# Fitting a minibinder to an HhH-GPD domain

The target was a bacterial HhH-GPD domain-containing protein, possibly a single domain of it: MKNRKNSTQIRKIENKRELHEEDLNFDYNRDLTNELDIIEEDFDENIINKIALWKLNRYPRLTDELIRRLNRIRNDEEHKEEHKKILIDLLGCSGVQLPMASTFLRFRNPRLFQIIDQHVYRLLTGYELSLPLSNSQRNKDKICEIYFRYLEDMKRKCKELEIPFEKADRILYKADKRINKDVKLKNY

The starting design was a 68-residue helical minibinder: MTIRELYDVMLKFFSKLRRGELTAEEVKERAKEVEKKMKENPDLTDEDIKWMKENFESFVDSVLEQLE

Modelled complex:
């Protein structure tokens, strides 16, 4: 009897046994994903637009200077204060909220950044991702704190699950879709 | 119309948005043409057409919001 007369509790991933082989086989938008994954050169506005369409159907109005700053972090090996400044400035762009901003960062340097969204966040933490509504500087600072804490939590979880950090958002996205299939996301 | 062709249309809209060359009227007129072309592709199932239509409607709504 699998009666769910009760709550739709978010399940947090606790151990490696909860991962299935299909979680390791990321198949979202396969051709575009493969195209974007192999880009080693500087991003231009066309590549930025492809990433935006890959993630969400929303035009990201990034300045040329911000795109250049994003390109400069390609080979960074550790988090720097400039990365936080880039994120804050991305959040100030028309069409860009945290999931999109994290997508630009992830495609540029997947060794340091992973995509954050409701799926990955809830499977990692057991909680819904709750972001401030207004675009104030104080709220952008709070969002920045949430994201970089998420990255640290992800790094620790990857060691526990024995998965590579560079693929973690994709693996956990697939796992959340299976594990929490009966838990609805908030509509905004 | 194929999924690749749909993305090409969406990329052109983003390019025009950046240049300030896109109007709401143009978006609405082009959207009708795109939907017609989706239905004309015999290789698409009803499910494919539904997915492409919903994706493109979301895109159009987003573009129209950003034009205002």

On the target, the site comprised a helical stretch bearing N49, K50 and L53, the following loop through N57, R58, Y59 and R61, and the acidic residues E45 and D64. The binder met it with helices 1 and 3.

All structures and outcomes here were computed, not measured. Each variant was compared with the parent sequence, the best design up to that point. Substitutions always refer to the binder.

## 1. F14→R, N55→V, Q66→F

Binder F14 lay against target N49, L53 and R58 through P60, while N55 hydrogen-bonded to target N57 and Q66 to the target's Y59 backbone. Predicted binding was judged far worse, and no reliable pose emerged. Putting a charge on a largely nonpolar patch while removing two polar side chains may explain the loss.

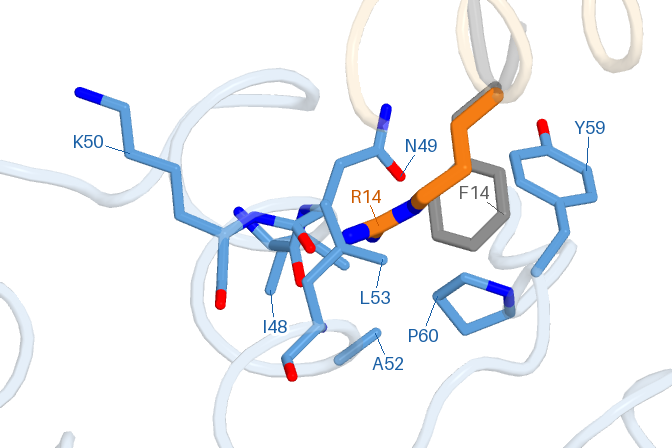
F14→R overlaid on the parent pose near target L53 and Y59, with the old side chain gray, the new one orange and target residues blue. In every panel, a dashed line is a polar contact in that particular model; only those that persist from model to model count as bonds in the text.

## 2. L11→E, R18→L, N55→D

Binder L11 rested on target N49, K50 and L53, R18 formed salt bridges with target E45 and D64, and N55 bonded to target N57. With these substitutions, modelled binding weakened sharply, leaving the placement uncertain. Leucine cannot pair with acids, and glutamate probably suits the L53 surface poorly.

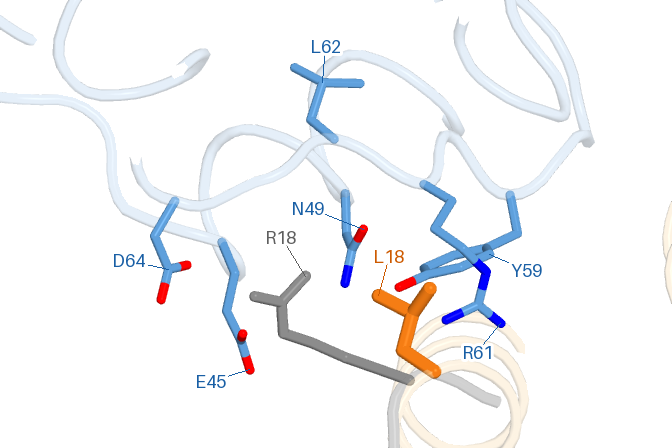
R18→L overlaid on the parent pose, beside target E45 and D64.

## 3. Y7→F, L17→E, E65→F

Binder Y7 hydrogen-bonded to target N29 and touched L53, L17 leaned on target Y59, and E65 paired with target R58. The variant was predicted to lose much of its affinity and had no dependable pose. Each change plausibly removed something useful: a hydroxyl, a nonpolar contact and a salt bridge.

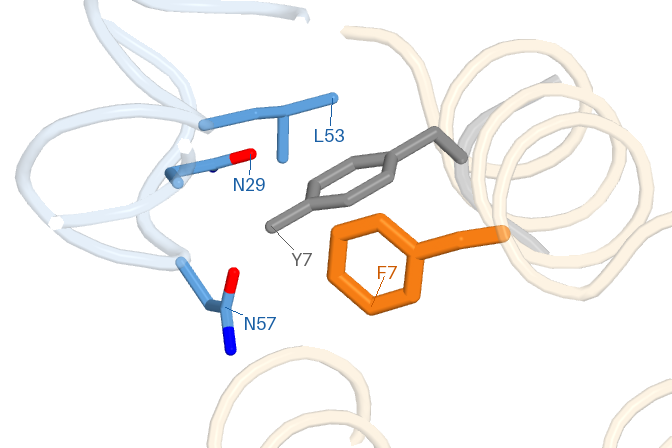
Y7→F overlaid on the parent pose, near target N29 and L53.

## 4. M10→V, L17→W, E65→Y

Binder M10 touched target L53, L17 met target Y59, and E65 offset the charge of target R58. Against the parent sequence, computed binding came out much poorer. With no settled pose to inspect, one can only suspect that valine fell short of L53 or tryptophan crowded Y59.

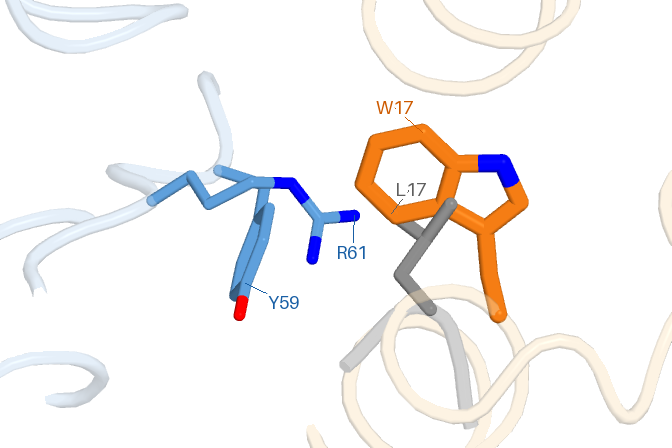
L17→W overlaid on the parent pose, next to target Y59 and R61.

## 5. L11→E, F59→Y, Q66→F

Binder L11 and F59 both contacted target L53, with F59 also reaching N57, and Q66 bonded to the target's Y59 backbone. Here predicted binding fell steeply, and the binder's position was unresolved. L11→E and Q66→F had each appeared in a failed variant, but neither had been tested alone.

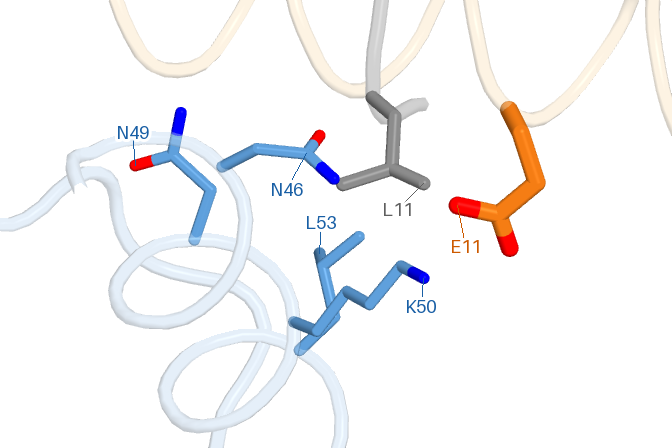
L11→E overlaid on the parent pose, facing target N49, K50 and L53.

## 6. M10→V, S15→W, F59→T

Binder M10 and F59 flanked target L53, while S15 only grazed target N49. The variant was expected to give up considerable affinity, and no convincing complex formed. Shrinking two neighbors of L53 together may have left it underpacked, although the bulky tryptophan could also have interfered.

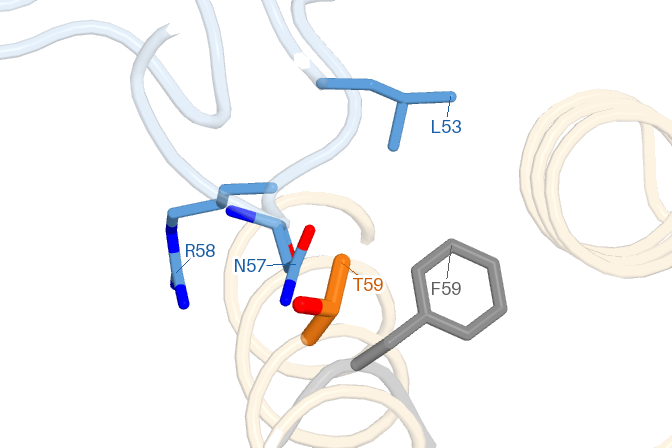
F59→T overlaid on the parent pose, near target L53, N57 and R58.

## 7. R18→H, S58→N, S62→G

Binder R18 bridged target E45 and D64, S58 brushed target N57, and S62 hydrogen-bonded to that residue's backbone. Modelled binding was rated far below the parent's, without a trustworthy pose. Histidine is shorter than arginine and mostly neutral, so it probably could not hold both acids. Glycine may also have loosened helix 3.

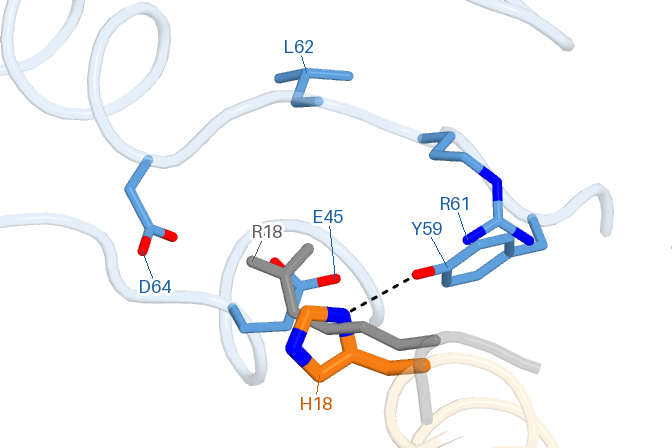
R18→H with target E45, L62 and D64.

## 8. Y7→D, L11→T, E65→R

Binder Y7 and L11 shared target L53, and E65 formed a salt bridge with target R58. With this trio, computed binding dropped heavily and the docking became uncertain. Two smaller, more polar residues likely covered L53 poorly, while the charge reversal risked repelling R58.

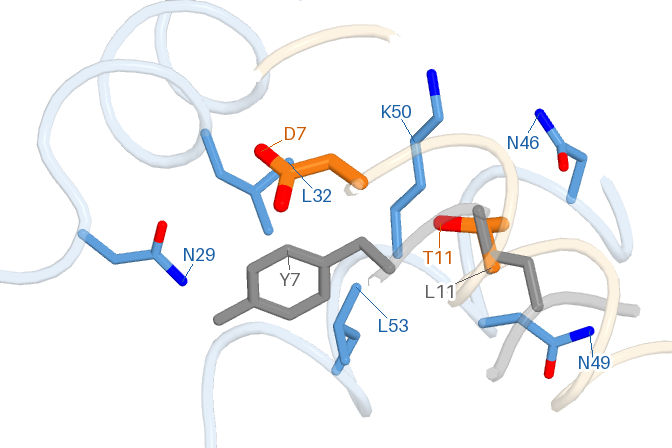
L11→T and Y7→D around target N29, K50 and L53.

## 9. L11→F, R18→L, F59→H

Binder L11 and F59 sat against target L53, and R18 engaged target E45 and D64. A large loss of affinity was predicted, with no clear binding mode. Phenylalanine kept position 11 nonpolar, but the missing arginine charge makes it hard to say whether the ring itself fitted.

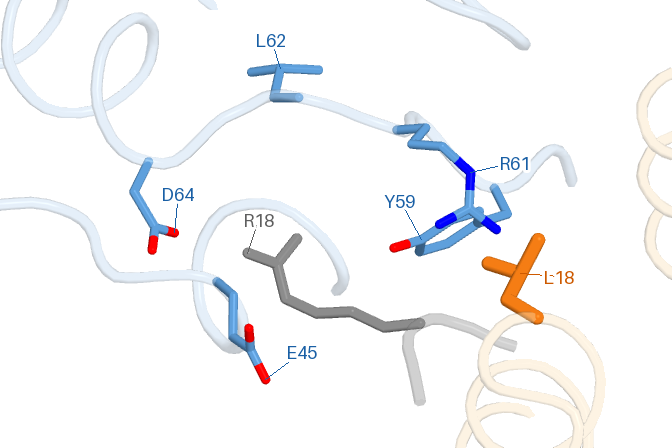
R18→L overlaid on the parent pose, near target E45, Y59 and D64.

## 10. Y7→H, L17→F, E65→K

Binder Y7 reached target N29 and L53, L17 touched target Y59, and E65 paired with target R58. Predicted binding was judged much weaker, and the pose was unreliable. Lysine may have repelled R58. Every E65 replacement had fared badly, though always alongside other changes.

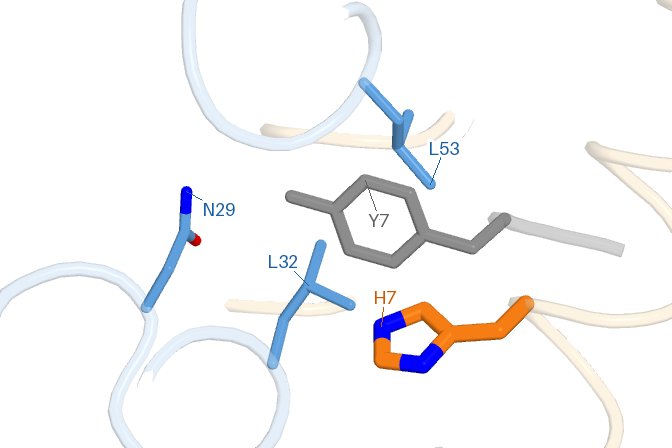
Y7→H with target N29, L32 and L53.

## 11. M52→Y, S58→N, V63→I

Binder M52 and V63 had no steady target contacts, and S58 only skimmed target N57. With these substitutions, modelled binding improved, and all three entered the parent sequence.

The new Y52 hydrogen-bonded to target N29 and lay against L56, while N58 and I63 made only glancing contacts. Elsewhere, binder R4 gained a salt bridge to target E35, Y7 reached L32, and F14 reached A52. Hydrogen bonds from binder Y7 to N29 and N55 to N57 disappeared, as did F14's contact with R58. Tyrosine's ring and hydroxyl plausibly suited this mixed surface, but its contribution was not isolated.

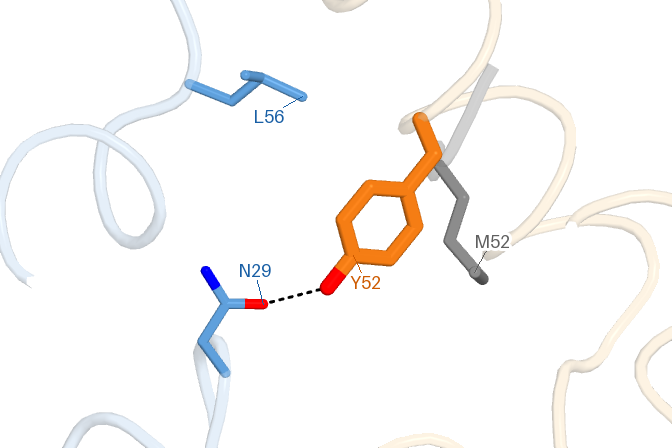
M52→Y beside target N29 and L56, with the old binder overlaid on the new pose.

## 12. L11→I, K50→E, F59→T

Binder L11 still contacted target N49, K50 and L53, and F59 now lay along target L56 through Y59. The binder's own K50 had no lasting contact. The variant was expected to lose affinity drastically, and no firm pose was found. Isoleucine branches closer to the backbone than leucine and may have fitted poorly, but the other changes could equally have contributed.

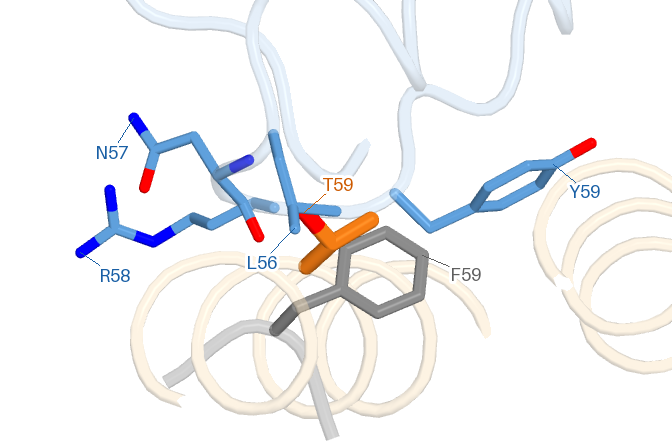
F59→T overlaid on the parent pose, along target L56 through Y59.

## 13. R4→Y, R19→Q, Q66→L

Binder R4 and R19 formed salt bridges with target E35 and E45, respectively. Q66 hydrogen-bonded to target R61, S94 and the Y59 backbone. Computed binding was far inferior to the parent's, with the placement in doubt. Losing two charge pairs and an amide's hydrogen bonds together is a likely cause.

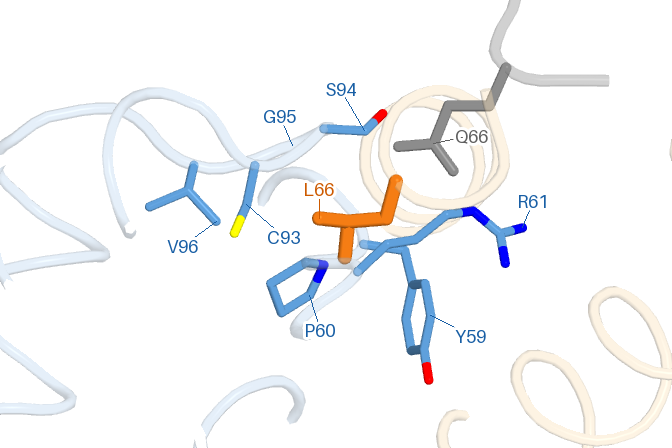
Q66→L overlaid on the parent pose, near target Y59, R61 and S94.

## 14. L17→V, R30→Q, F59→T

Binder L17 touched target Y59 and hydrogen-bonded through its backbone to R61, R30 made no steady contact, and F59 lined target L56 through Y59. With this combination, predicted binding strengthened, and the variant became the parent sequence.

V17 kept the Y59 contact but lost the R61 bond, and Q30 stayed off the interface. T59 touched target L56, R58 and Y59 and hydrogen-bonded to the N57 backbone through both its side chain and main chain. Binder N58 now bonded to target N57, and S62 to the target's Y59 backbone.

A small hydroxyl-bearing residue may have let helix 3 settle against the loop. Yet F59→T also appeared in variants 6 and 12, so any benefit apparently depended on the accompanying residues.

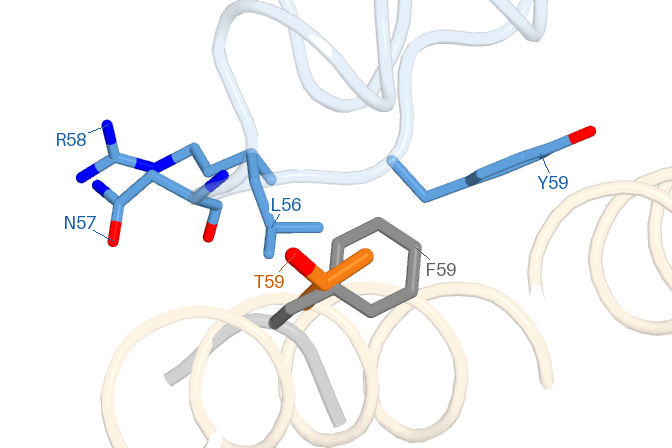
F59→T against target L56, N57, R58 and Y59.

## 15. I3→L, R18→N, N58→S

Binder I3 grazed target D31, R18 paired with target E45 and D64, and N58 hydrogen-bonded to target N57. The variant was predicted to shed much of its affinity and lacked a credible pose. A short, neutral asparagine probably could not replace arginine, and serine may have missed N57.

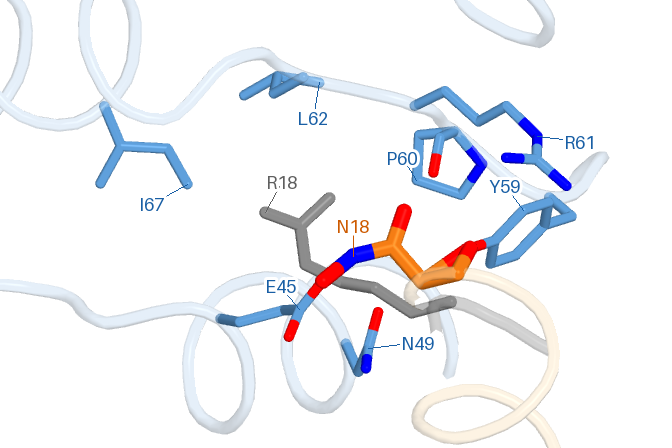
R18→N near target E45, Y59 and L62.

## What this target favors

The best design was variant 14, carrying L17→V, R30→Q, M52→Y, S58→N, F59→T and V63→I. Its predicted binding was far better than the starting design's, with a confidently modelled interface.

Its sequence was: MTIRELYDVMLKFFSKVRRGELTAEEVKEQAKEVEKKMKENPDLTDEDIKWYKENFENTVDSILEQLE

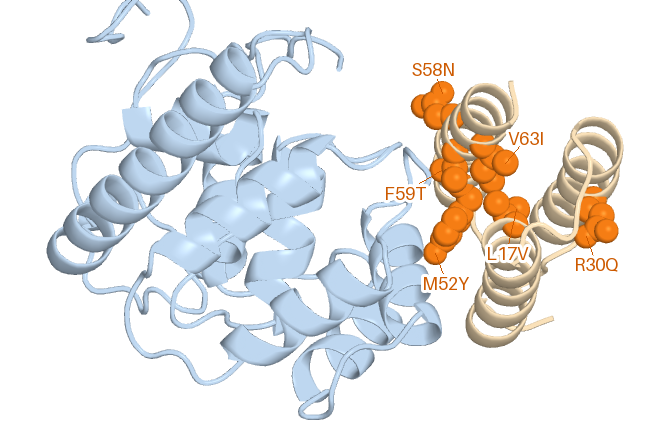
The final complex, with the target pale blue, the binder pale orange and side chains that differ from the start as orange spheres.

The predictions favor nonpolar cover for target L53 from binder Y7, M10, L11 and F14, and for target Y59 from F14, V17 and I63. Binder W51 covered target Y28 and L56 in the final model, where Y52 was no longer among the contacts. Long, positive side chains suit the target's acids, with binder R18 serving E45 and D64, and R4 serving E35. Along the target's N57 to R61 loop, the models favor hydrogen-bonding residues: binder N58, T59, S62 and Q66.

The predictions argue against replacing binder L11 or R18, placing charges on the nonpolar patch, making position 66 hydrophobic, or enlarging position 17 to an aromatic. Because substitutions always came in threes, these cautions reflect patterns across variants rather than isolated effects.